Designing a minibinder against NapD

The binder covers a mixed surface on the chaperone NapD from Rhodospirillales: strands bearing hydrophobic and polar side chains, neighboring loops, and an acidic stretch at the C-terminus.

Target sequence: MPDEVHISSLIVHVRPECHQAARADIAARDGVEIHGDDAEGKMVLVLETPSEAEILGHIAAINDIPGIIATSLIYHEIDRPDAGHGIESPDQEEVTDA

Starting binder, 64 residues: SERAVVIERKTFSEVVDEAERVIAEIRREIGLENIEYMMLRLKEVEKDGEMWYRIILRYKRRPN

The predicted pose of the binder on its target:
């Protein structure tokens, strides 16, 4: 029973000469989408998984791909209590770009 | 409450580099344990007949 969906963003750096092979490997993985990449080996991935464990599994597998230099998980996986039900911050502010 | 940062650059490399810098700054200022989630969305946009890359960073502080 999927009670939650984890959506994560990952920035991946791969050696340029390994980029195409890594791209093919990553594109074949369930729950992983390539939202952008370039010949310099920078890639933006979006992961959609039913759990944190599957996010970590994808990261570990991607890190094992030949030529991967670094992965940066953008999604923050803190096991959050349901504190959002009790206390609300009354404000938000839109943060403009740099 | 959810916040959003919009980054636009003419190349994919530049928009990704800036996004990584902004993410690091947010994490440093807020603290990883205080971020409920952060999402990155990439799209291509046309501005004055030129193609640009736009990254939208959405994030939310934990309530408390």
């Amino acid at each position: 029973m999927p009670d939650e969906v984890h959506i994560s963003s990952l920035i991946v750096h791969v050696r340029p000469e390994c980029h195409q092979a890594a791209r093919a490997d990553i594109a074949a993985r369930d729950g992983v989408e390539i939202h952008g990449d370039d010949a310099e080996g920078k890639m933006v991935l979006v992961l959609e998984t039913p759990s944190e464990a599957e996010i970590l599994g994808h990261i570990a597998a991607i890190n094992d791909i030949p030529g991967i230099i670094a992965t940066s998980l953008i999604y923050h996986e803190i096991d959050r209590p349901d504190a959002g039900h009790g206390i609300e911050s009354p404000d938000q502010e839109e943060v403009t770009d740099a | 409450s959810e916040r959003a940062v919009v980054i636009e650059r003419k190349t994919f490399s530049e928009v990704v580099d800036e996004a990584e810098r902004v993410i690091a700054e947010i994490r440093r200022e807020i603290g990883l344990e205080n971020i409920e989630y952060m999402m990155l969305r990439l799209k291509e946009v046309e501005k004055d007949g030129e193609m640009w890359y736009r990254i939208i960073l959405r994030y939310k502080r934990r309530p408390n």

All structures and binding effects here are computed estimates that await experimental confirmation. Each round makes one or more swaps in the template, meaning the best binder so far.

1. The swap is Leu40Met, in binder strand 2. Leu40 rests on target Ile11 and Ile74, and its backbone hydrogen-bonds to target Ser9. My read of the prediction is a gain in affinity, and this becomes the template. Methionine keeps those contacts and also packs against Ser9, while the pose shifts and binder Val16 leaves target Lys42. Its longer, flexible chain probably follows this surface more closely.

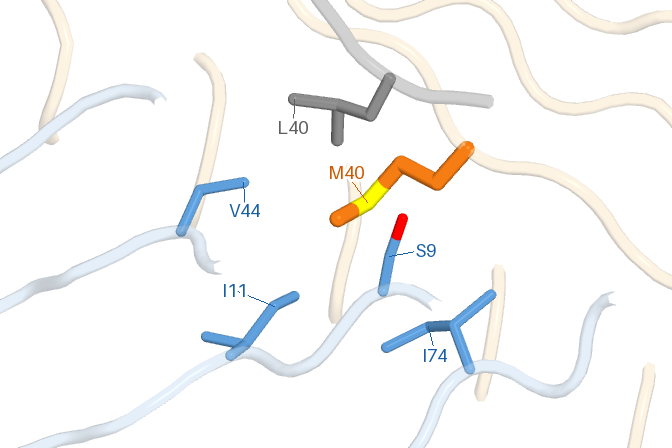
Leu40Met, with the old side chain gray, the new one orange, and target Ser9, Ile11, Val44 and Ile74 blue. In every panel, a dashed line is a polar contact in that particular model; only those that persist from model to model count as bonds in the text.

2. Next is Phe12Leu/Arg27Glu/Lys43Arg. In helix 1, Phe12 covers target Gly36 to Asp38 and Lys42 to Val44, and Arg27 hydrogen-bonds to the backbone of target Leu73; binder Lys43 has no lasting contact. The predicted outcome is an improvement, and all three swaps carry forward. Leu12 covers only Gly36 to Asp38, positions 27 and 43 make no steady contact, and binder Ser13 gains a backbone hydrogen bond to target Asp38. No single swap can take the credit.

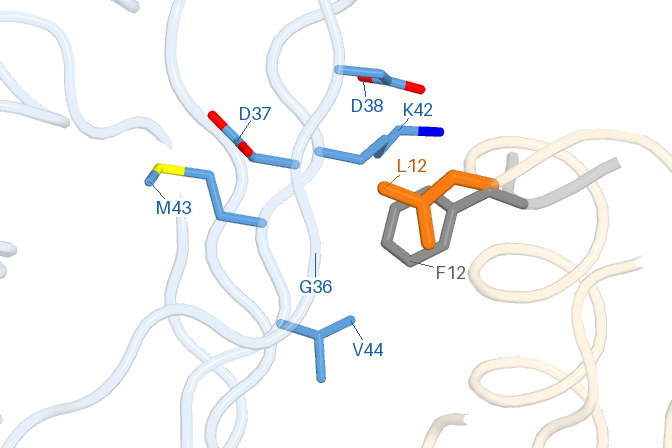
Phe12Leu beside target Gly36 to Asp38 and Lys42 to Val44.

3. In Ala4Ile/Met40Tyr/Arg58Glu, Ala4 grazes target Val95, Met40 sits on target Ser9, Ile11 and Ile74, and Arg58 has no steady partner. Once these swaps are introduced, the predicted interaction weakens sharply. The binder cannot be placed reliably. Tyrosine may be too bulky at position 40, but the other swaps could also be responsible.

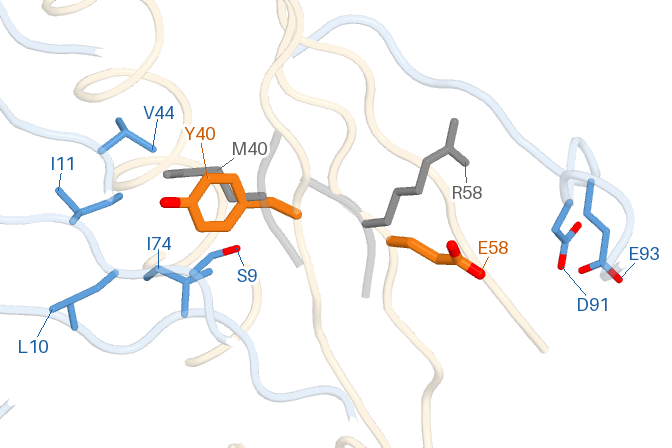
Met40Tyr/Arg58Glu with target residues including Ser9, Ile11, Ile74 and Glu93.

4. Ala4Tyr alone replaces the strand 1 alanine that brushes target Val95. Placed in the template, it seems highly unfavorable to modelled binding. Tyrosine finds no lasting contact. So slight a lost contact hardly explains the result, though a large ring might keep this strand from settling beside the target's C-terminus.

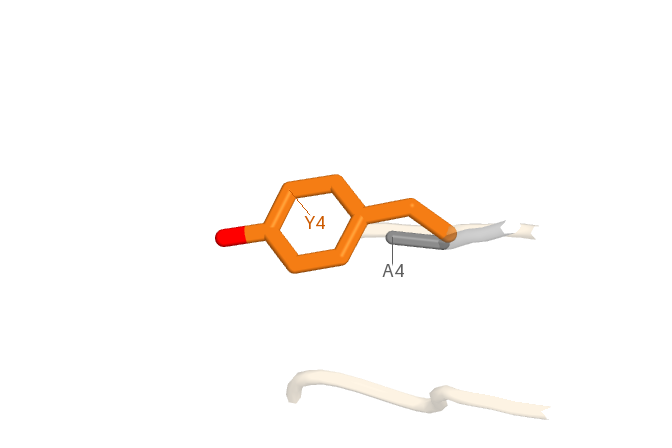
Ala4Tyr, with the old binder laid onto the new pose and no target residue near enough to draw.

5. Glu2Asp/Met39Thr/Met40Thr alters a loop residue that grazes target Glu93 and two methionines, Met39 on target His76 and Met40 on target Ser9, Ile11 and Ile74. It would seem to leave predicted affinity far lower. No dependable pose emerges. Threonine suits strands, but may be too short and polar to replace the methionines' packing.

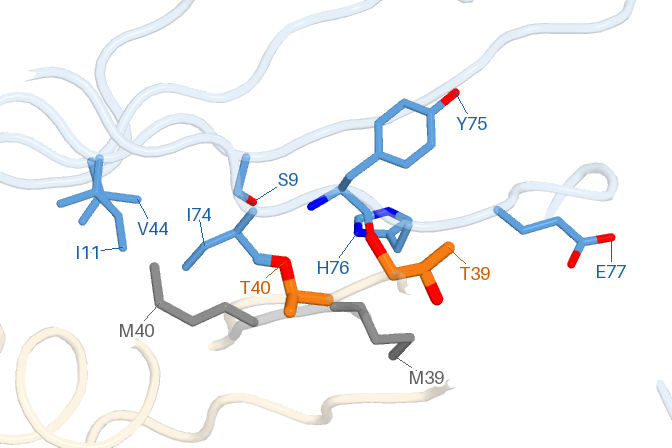
Met39Thr/Met40Thr with target residues including Ser9, Ile11, Ile74 and His76.

6. Leu12Met changes the helix residue lying on target Gly36 to Asp38. Assuming the binder acquires it, the complex is expected to be much less stable. Yet methionine also reaches target Met43 and Val44, and binder Val16 regains target Lys42. The contacts do not explain the loss: touching more of a target need not mean fitting it better.

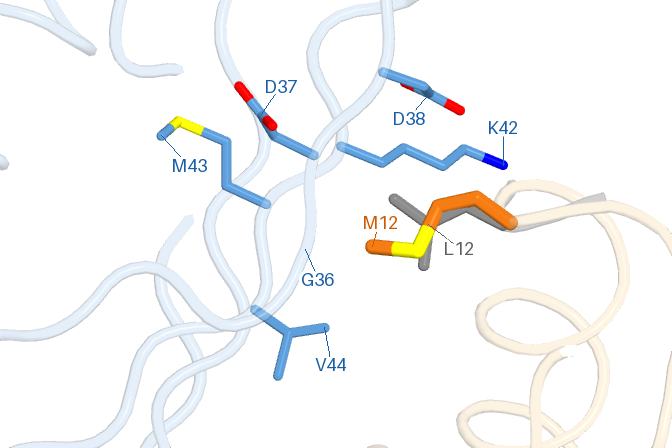
Leu12Met beside target Gly36 to Asp38 and Lys42 to Val44.

7. Glu20Leu replaces a helix 1 glutamate that leans on target Ile11 and hydrogen-bonds to target His13. I read the prediction as a large loss in affinity. Leucine keeps the Ile11 contact but cannot bond to histidine, and binder Ser13 trades a hydrogen bond to target Lys42 for one to Asp38. Glutamate probably serves twice here, packing with its stem and bonding with its tip.

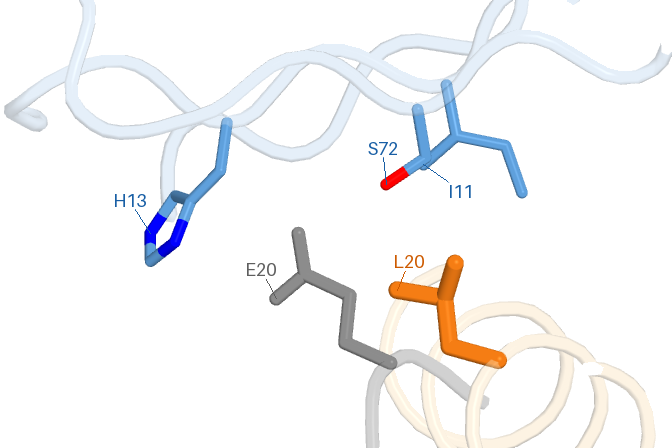
Glu20Leu near target Ile11, His13 and Ser72.

8. Leu12Phe/Met39Pro/Met40Leu changes the residues on target Gly36 to Asp38, on His76, and on Ser9, Ile11 and Ile74, respectively. The computed outcome for binding is a steep decline. In a shifted pose, Phe12 adds target Lys42 to Val44, Pro39 moves to target Tyr75, and Leu40 loses the backbone bond to Ser9. Proline, with its constrained backbone and missing amide hydrogen, plausibly distorts strand 2, though it is not tested alone.

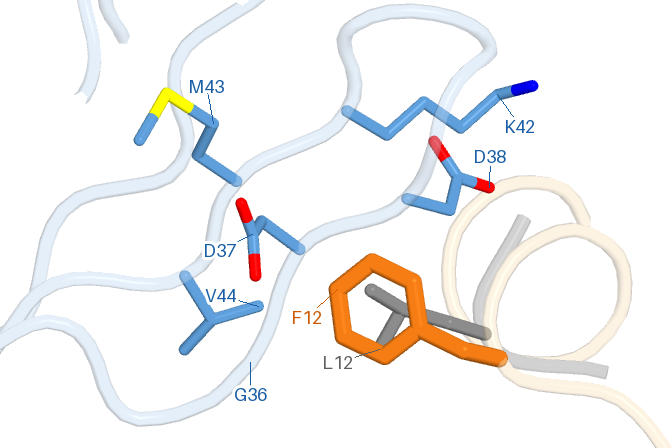
Leu12Phe against target Gly36 to Asp38 and Lys42 to Val44.

9. Leu12Arg/Met39Val/Met40Ile revisits the same positions, which sit around target Asp37, His76 and Ile11. Once it is introduced, the modelled interaction weakens greatly. There is no trustworthy pose to inspect. Arginine might look suited to the target's aspartates, but any attraction may be outweighed by poor packing there or at the two β-branched replacements.

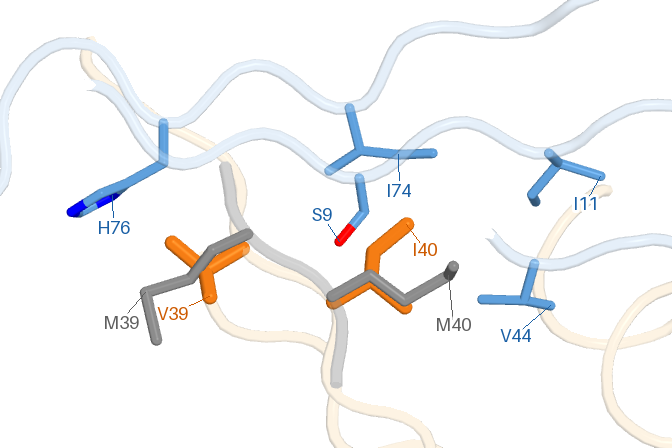
Met39Val/Met40Ile laid onto the earlier design's pose, with target Ser9, Ile11, Val44, Ile74 and His76.

10. Lys10Leu/Leu32Glu/Met40Leu changes two loop residues without steady contacts, plus the methionine on target Ser9, Ile11 and Ile74. The combination seems roughly inconsequential for predicted binding, and the template stays. Leu40 keeps Ser9, including the backbone bond, and Ile74, but leaves Ile11. Binder Val5 and Tyr37 pick up target Val95 and His76, respectively, which may compensate.

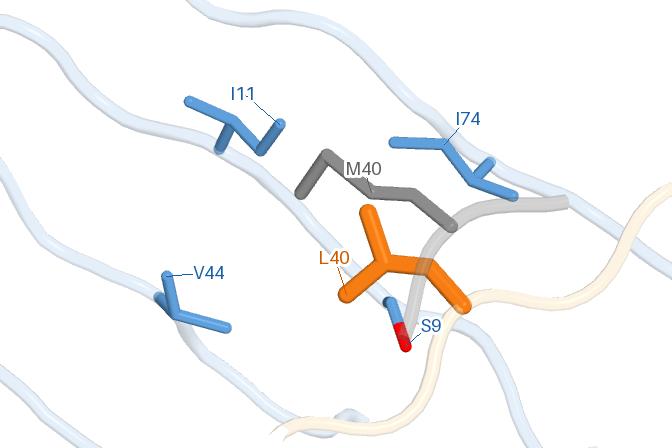
Met40Leu among target Ser9, Ile11, Val44 and Ile74.

11. Met40Gln changes only the residue on target Ser9, Ile11 and Ile74. It would seem to leave computed affinity far lower. The binder has no convincing placement. Glutamine is about as long as methionine, so polarity is the likely problem: its amide would give up water to lie against isoleucines that offer no side-chain hydrogen bonds.

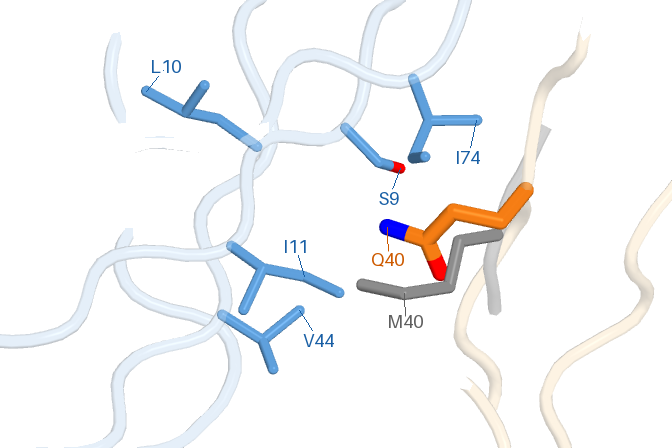
Met40Gln among target Ser9, Leu10, Ile11, Val44 and Ile74.

12. In Arg3Lys/Glu20Ile/Glu36Arg, only Glu20 starts with steady partners, target Ile11 and His13. With these swaps, the complex is predicted to be much less stable. The pose shifts and Lys3 forms a salt bridge with target Glu94, while Ile20 retains only Ile11. As in round 7, losing the His13 bond is a likely cause.

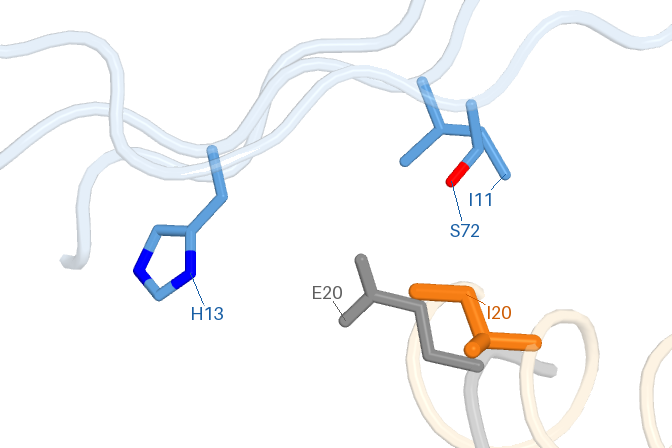
Glu20Ile near target Ile11, His13 and Ser72.

13. Consider Glu2Tyr/Val16Phe/Glu20Ser. Glu2 skims target Glu93, Val16 and Glu20 both touch target Ile11, and Glu20 bonds to target His13. My read is a large drop in predicted affinity. The binding geometry is unresolved. Serine may fall short of His13 and phenylalanine may crowd the helix face, but these effects cannot be separated.

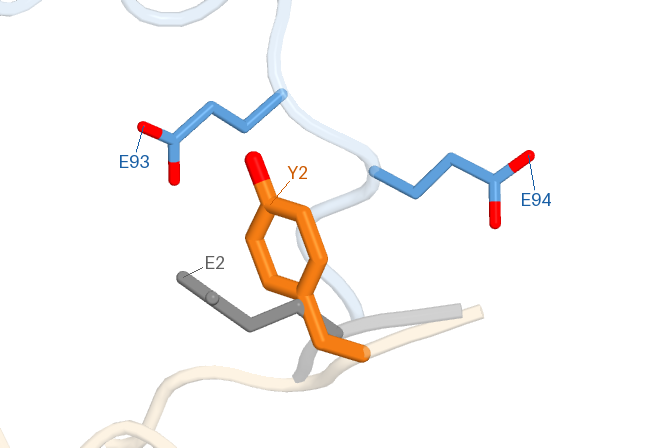
Glu2Tyr laid onto the earlier design's pose, near target Glu93 and Glu94.

14. Leu12Lys/Ile23Trp/Leu42Trp changes three aliphatic residues: Leu12 on target Gly36 to Asp38, Ile23 on target Ile74, and Leu42 on target His35 and Val44. The modelled outcome for binding is a severe decline. No reliable complex results. Two tryptophans may overfill the interface, and the lysine's charge could add a cost.

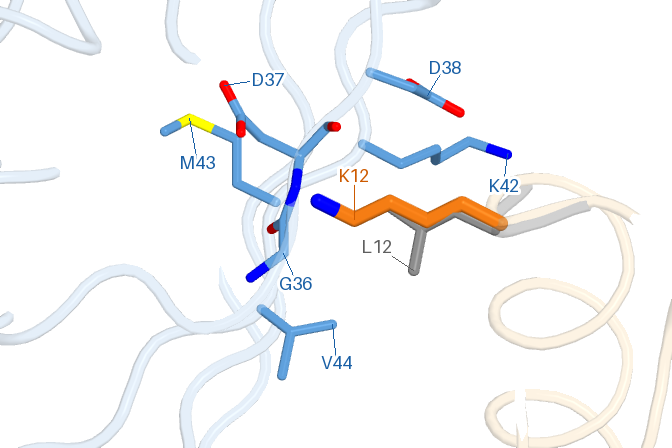
Leu12Lys laid onto the earlier design's pose, beside target Gly36 to Asp38 and Lys42 to Val44.

15. Ser13Asp replaces a helix 1 serine that hydrogen-bonds to target Glu40 and Lys42 and, through its backbone, to target Asp38. Once aspartate is introduced, the predicted interaction weakens sharply. The pose becomes uncertain. A carboxylate is probably repelled by the two acidic residues, and it cannot donate a hydrogen bond as a hydroxyl does.

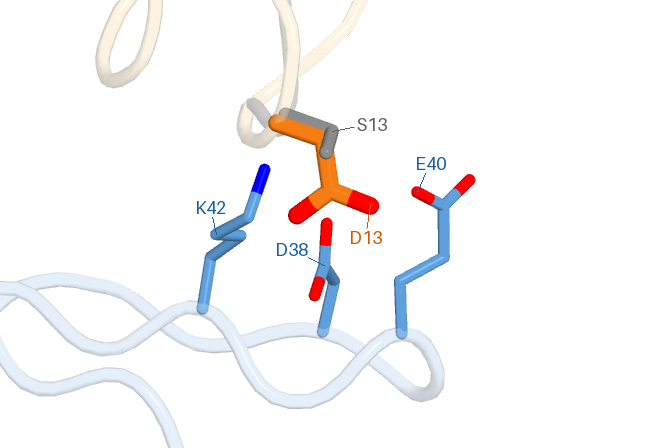
Ser13Asp laid onto the earlier design's pose, near target Asp38, Glu40 and Lys42.

16. In Ser1His/Ala4Asn/Met40Leu, Ser1 has no steady partner, Ala4 grazes target Val95, and Met40 lies on target Ser9, Ile11 and Ile74. The set seems unfavorable to computed binding. The pose shifts, Leu40 keeps the methionine's contacts, and neither His1 nor Asn4 engages the target. Round 1 suggests that leucine contributes to the loss, and replacing alanine may too.

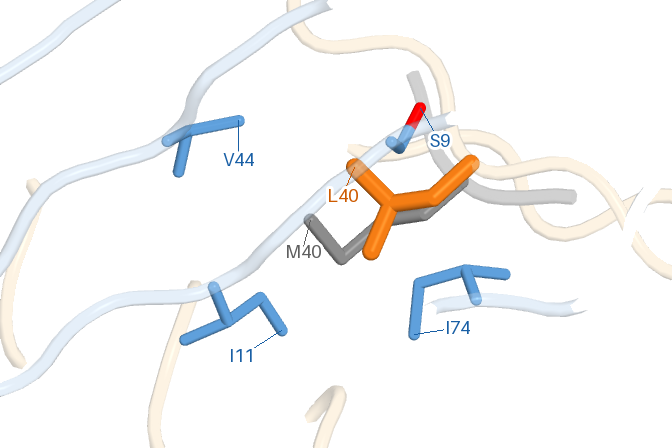
Met40Leu with target Ser9, Ile11, Val44 and Ile74.

17. Ser13Glu returns to the serine bonded to target Asp38, Glu40 and Lys42. It would seem to leave expected affinity far lower. No credible pose is found. A longer acid fares as poorly as aspartate, suggesting that this site disfavors negative charge or extra bulk despite the nearby lysine.

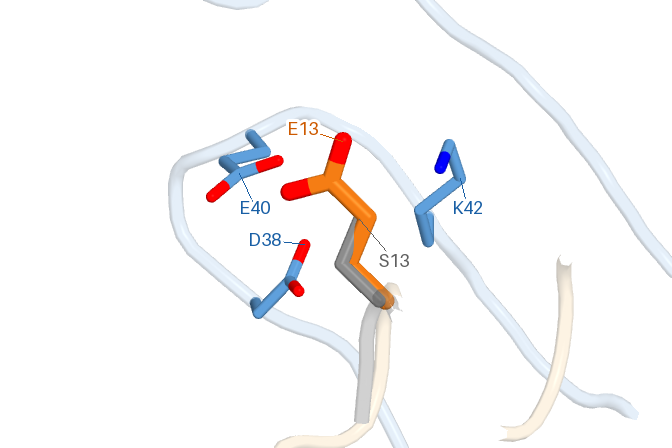
Ser13Glu laid onto the earlier design's pose, near target Asp38, Glu40 and Lys42.

18. In Glu2Pro/Leu12Phe/Arg43Glu, Glu2 brushes target Glu93, Leu12 covers target Gly36 to Asp38, and Arg43 has no lasting contact. Assuming the binder acquires all three, the complex is predicted to be more stable, and this becomes the template. Phe12 extends over target Lys42 to Val44, Pro2 lightly touches target Gln92 to Glu94, and Glu43 remains unengaged. Binder Arg3 gains a salt bridge to target Glu94, and binder Ala4 pairs backbone to backbone with target Glu94 and Thr96. Meanwhile, binder Ser13 loses its backbone bond to target Asp38, and binder Val16 leaves target Ile11. Proline may help strand 1 pair by stiffening the chain and removing a charge near the acidic tail, but no swap is isolated.

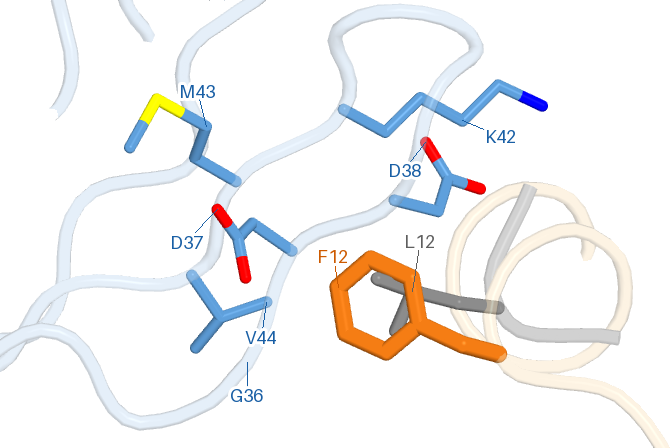
Leu12Phe beside target Gly36 to Asp38 and Lys42 to Val44.

19. Phe12Thr/Met39His/Leu42Gln replaces the ring spanning target Gly36 to Asp38 and Lys42 to Val44, the methionine on target His76, and the leucine on target His35 and Val44. My read of the prediction is a large loss in affinity. Thr12 bonds to the backbone of target Asp37 but gives up Lys42 to Val44. His39 keeps His76, while Gln42 keeps Val44 and makes a backbone bond to His35. Binder Ser13 trades its bonds to target Glu40 and Lys42 for bonds to Asp38. The new hydrogen bonds probably cannot repay the lost hydrophobic packing.

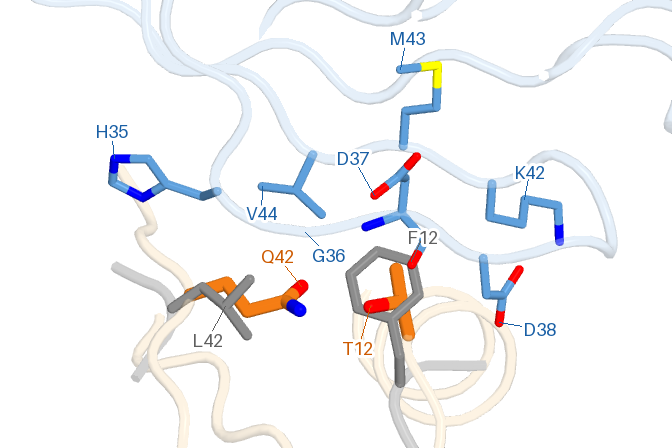
Phe12Thr/Leu42Gln with target His35 to Asp38 and Lys42 to Val44.

The best design overall comes from round 18. It differs from the start by Glu2Pro/Arg27Glu/Leu40Met/Lys43Glu and is predicted to bind far better, with a confidently modelled interface.

Final sequence: SPRAVVIERKTFSEVVDEAERVIAEIEREIGLENIEYMMMRLEEVEKDGEMWYRIILRYKRRPN

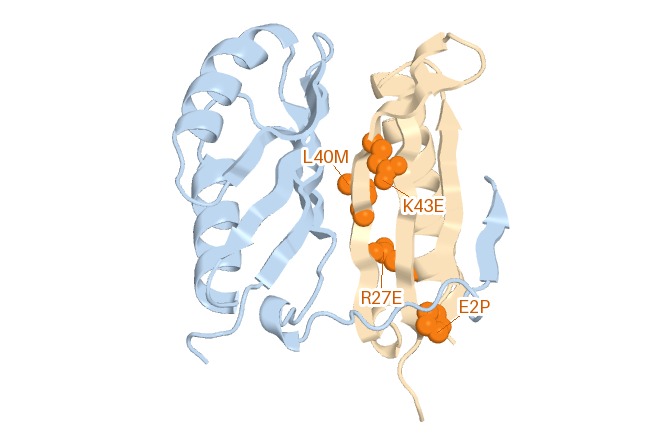
The whole final complex, with the target pale blue, the binder pale orange, and side chains that differ from the start as orange spheres.

For this target, the predictions favor a hydrophobic center with specific polar contacts around it. Binder position 40 wants a flexible nonpolar side chain on target Ser9, Ile11, Val44 and Ile74: methionine is preferred, leucine is sometimes tolerated, and glutamine is strongly disfavored. Around it, binder Ile23 and Met38 cover target Ile74, Met39 meets target His76, and Leu42 covers target His35 and Val44. Binder position 12 accepts phenylalanine or leucine, but not methionine.

On helix 1, the predictions favor a small hydroxyl at position 13 for target Glu40 and Lys42, and glutamate at 20 for target His13. Binder Asp17, never varied, adds a salt bridge to target Lys42. Strand 1 does best paired with the target's acidic tail, with a small alanine at 4, while binder Arg3 and Arg58 meet target Glu94 and Glu93.

The predictions argue against acids at binder position 13, a purely nonpolar residue at 20, and a large ring at 4. Less certainly, since the evidence comes from combined swaps, they also discourage proline within strand 2 and bulky or polar replacements for its packing residues.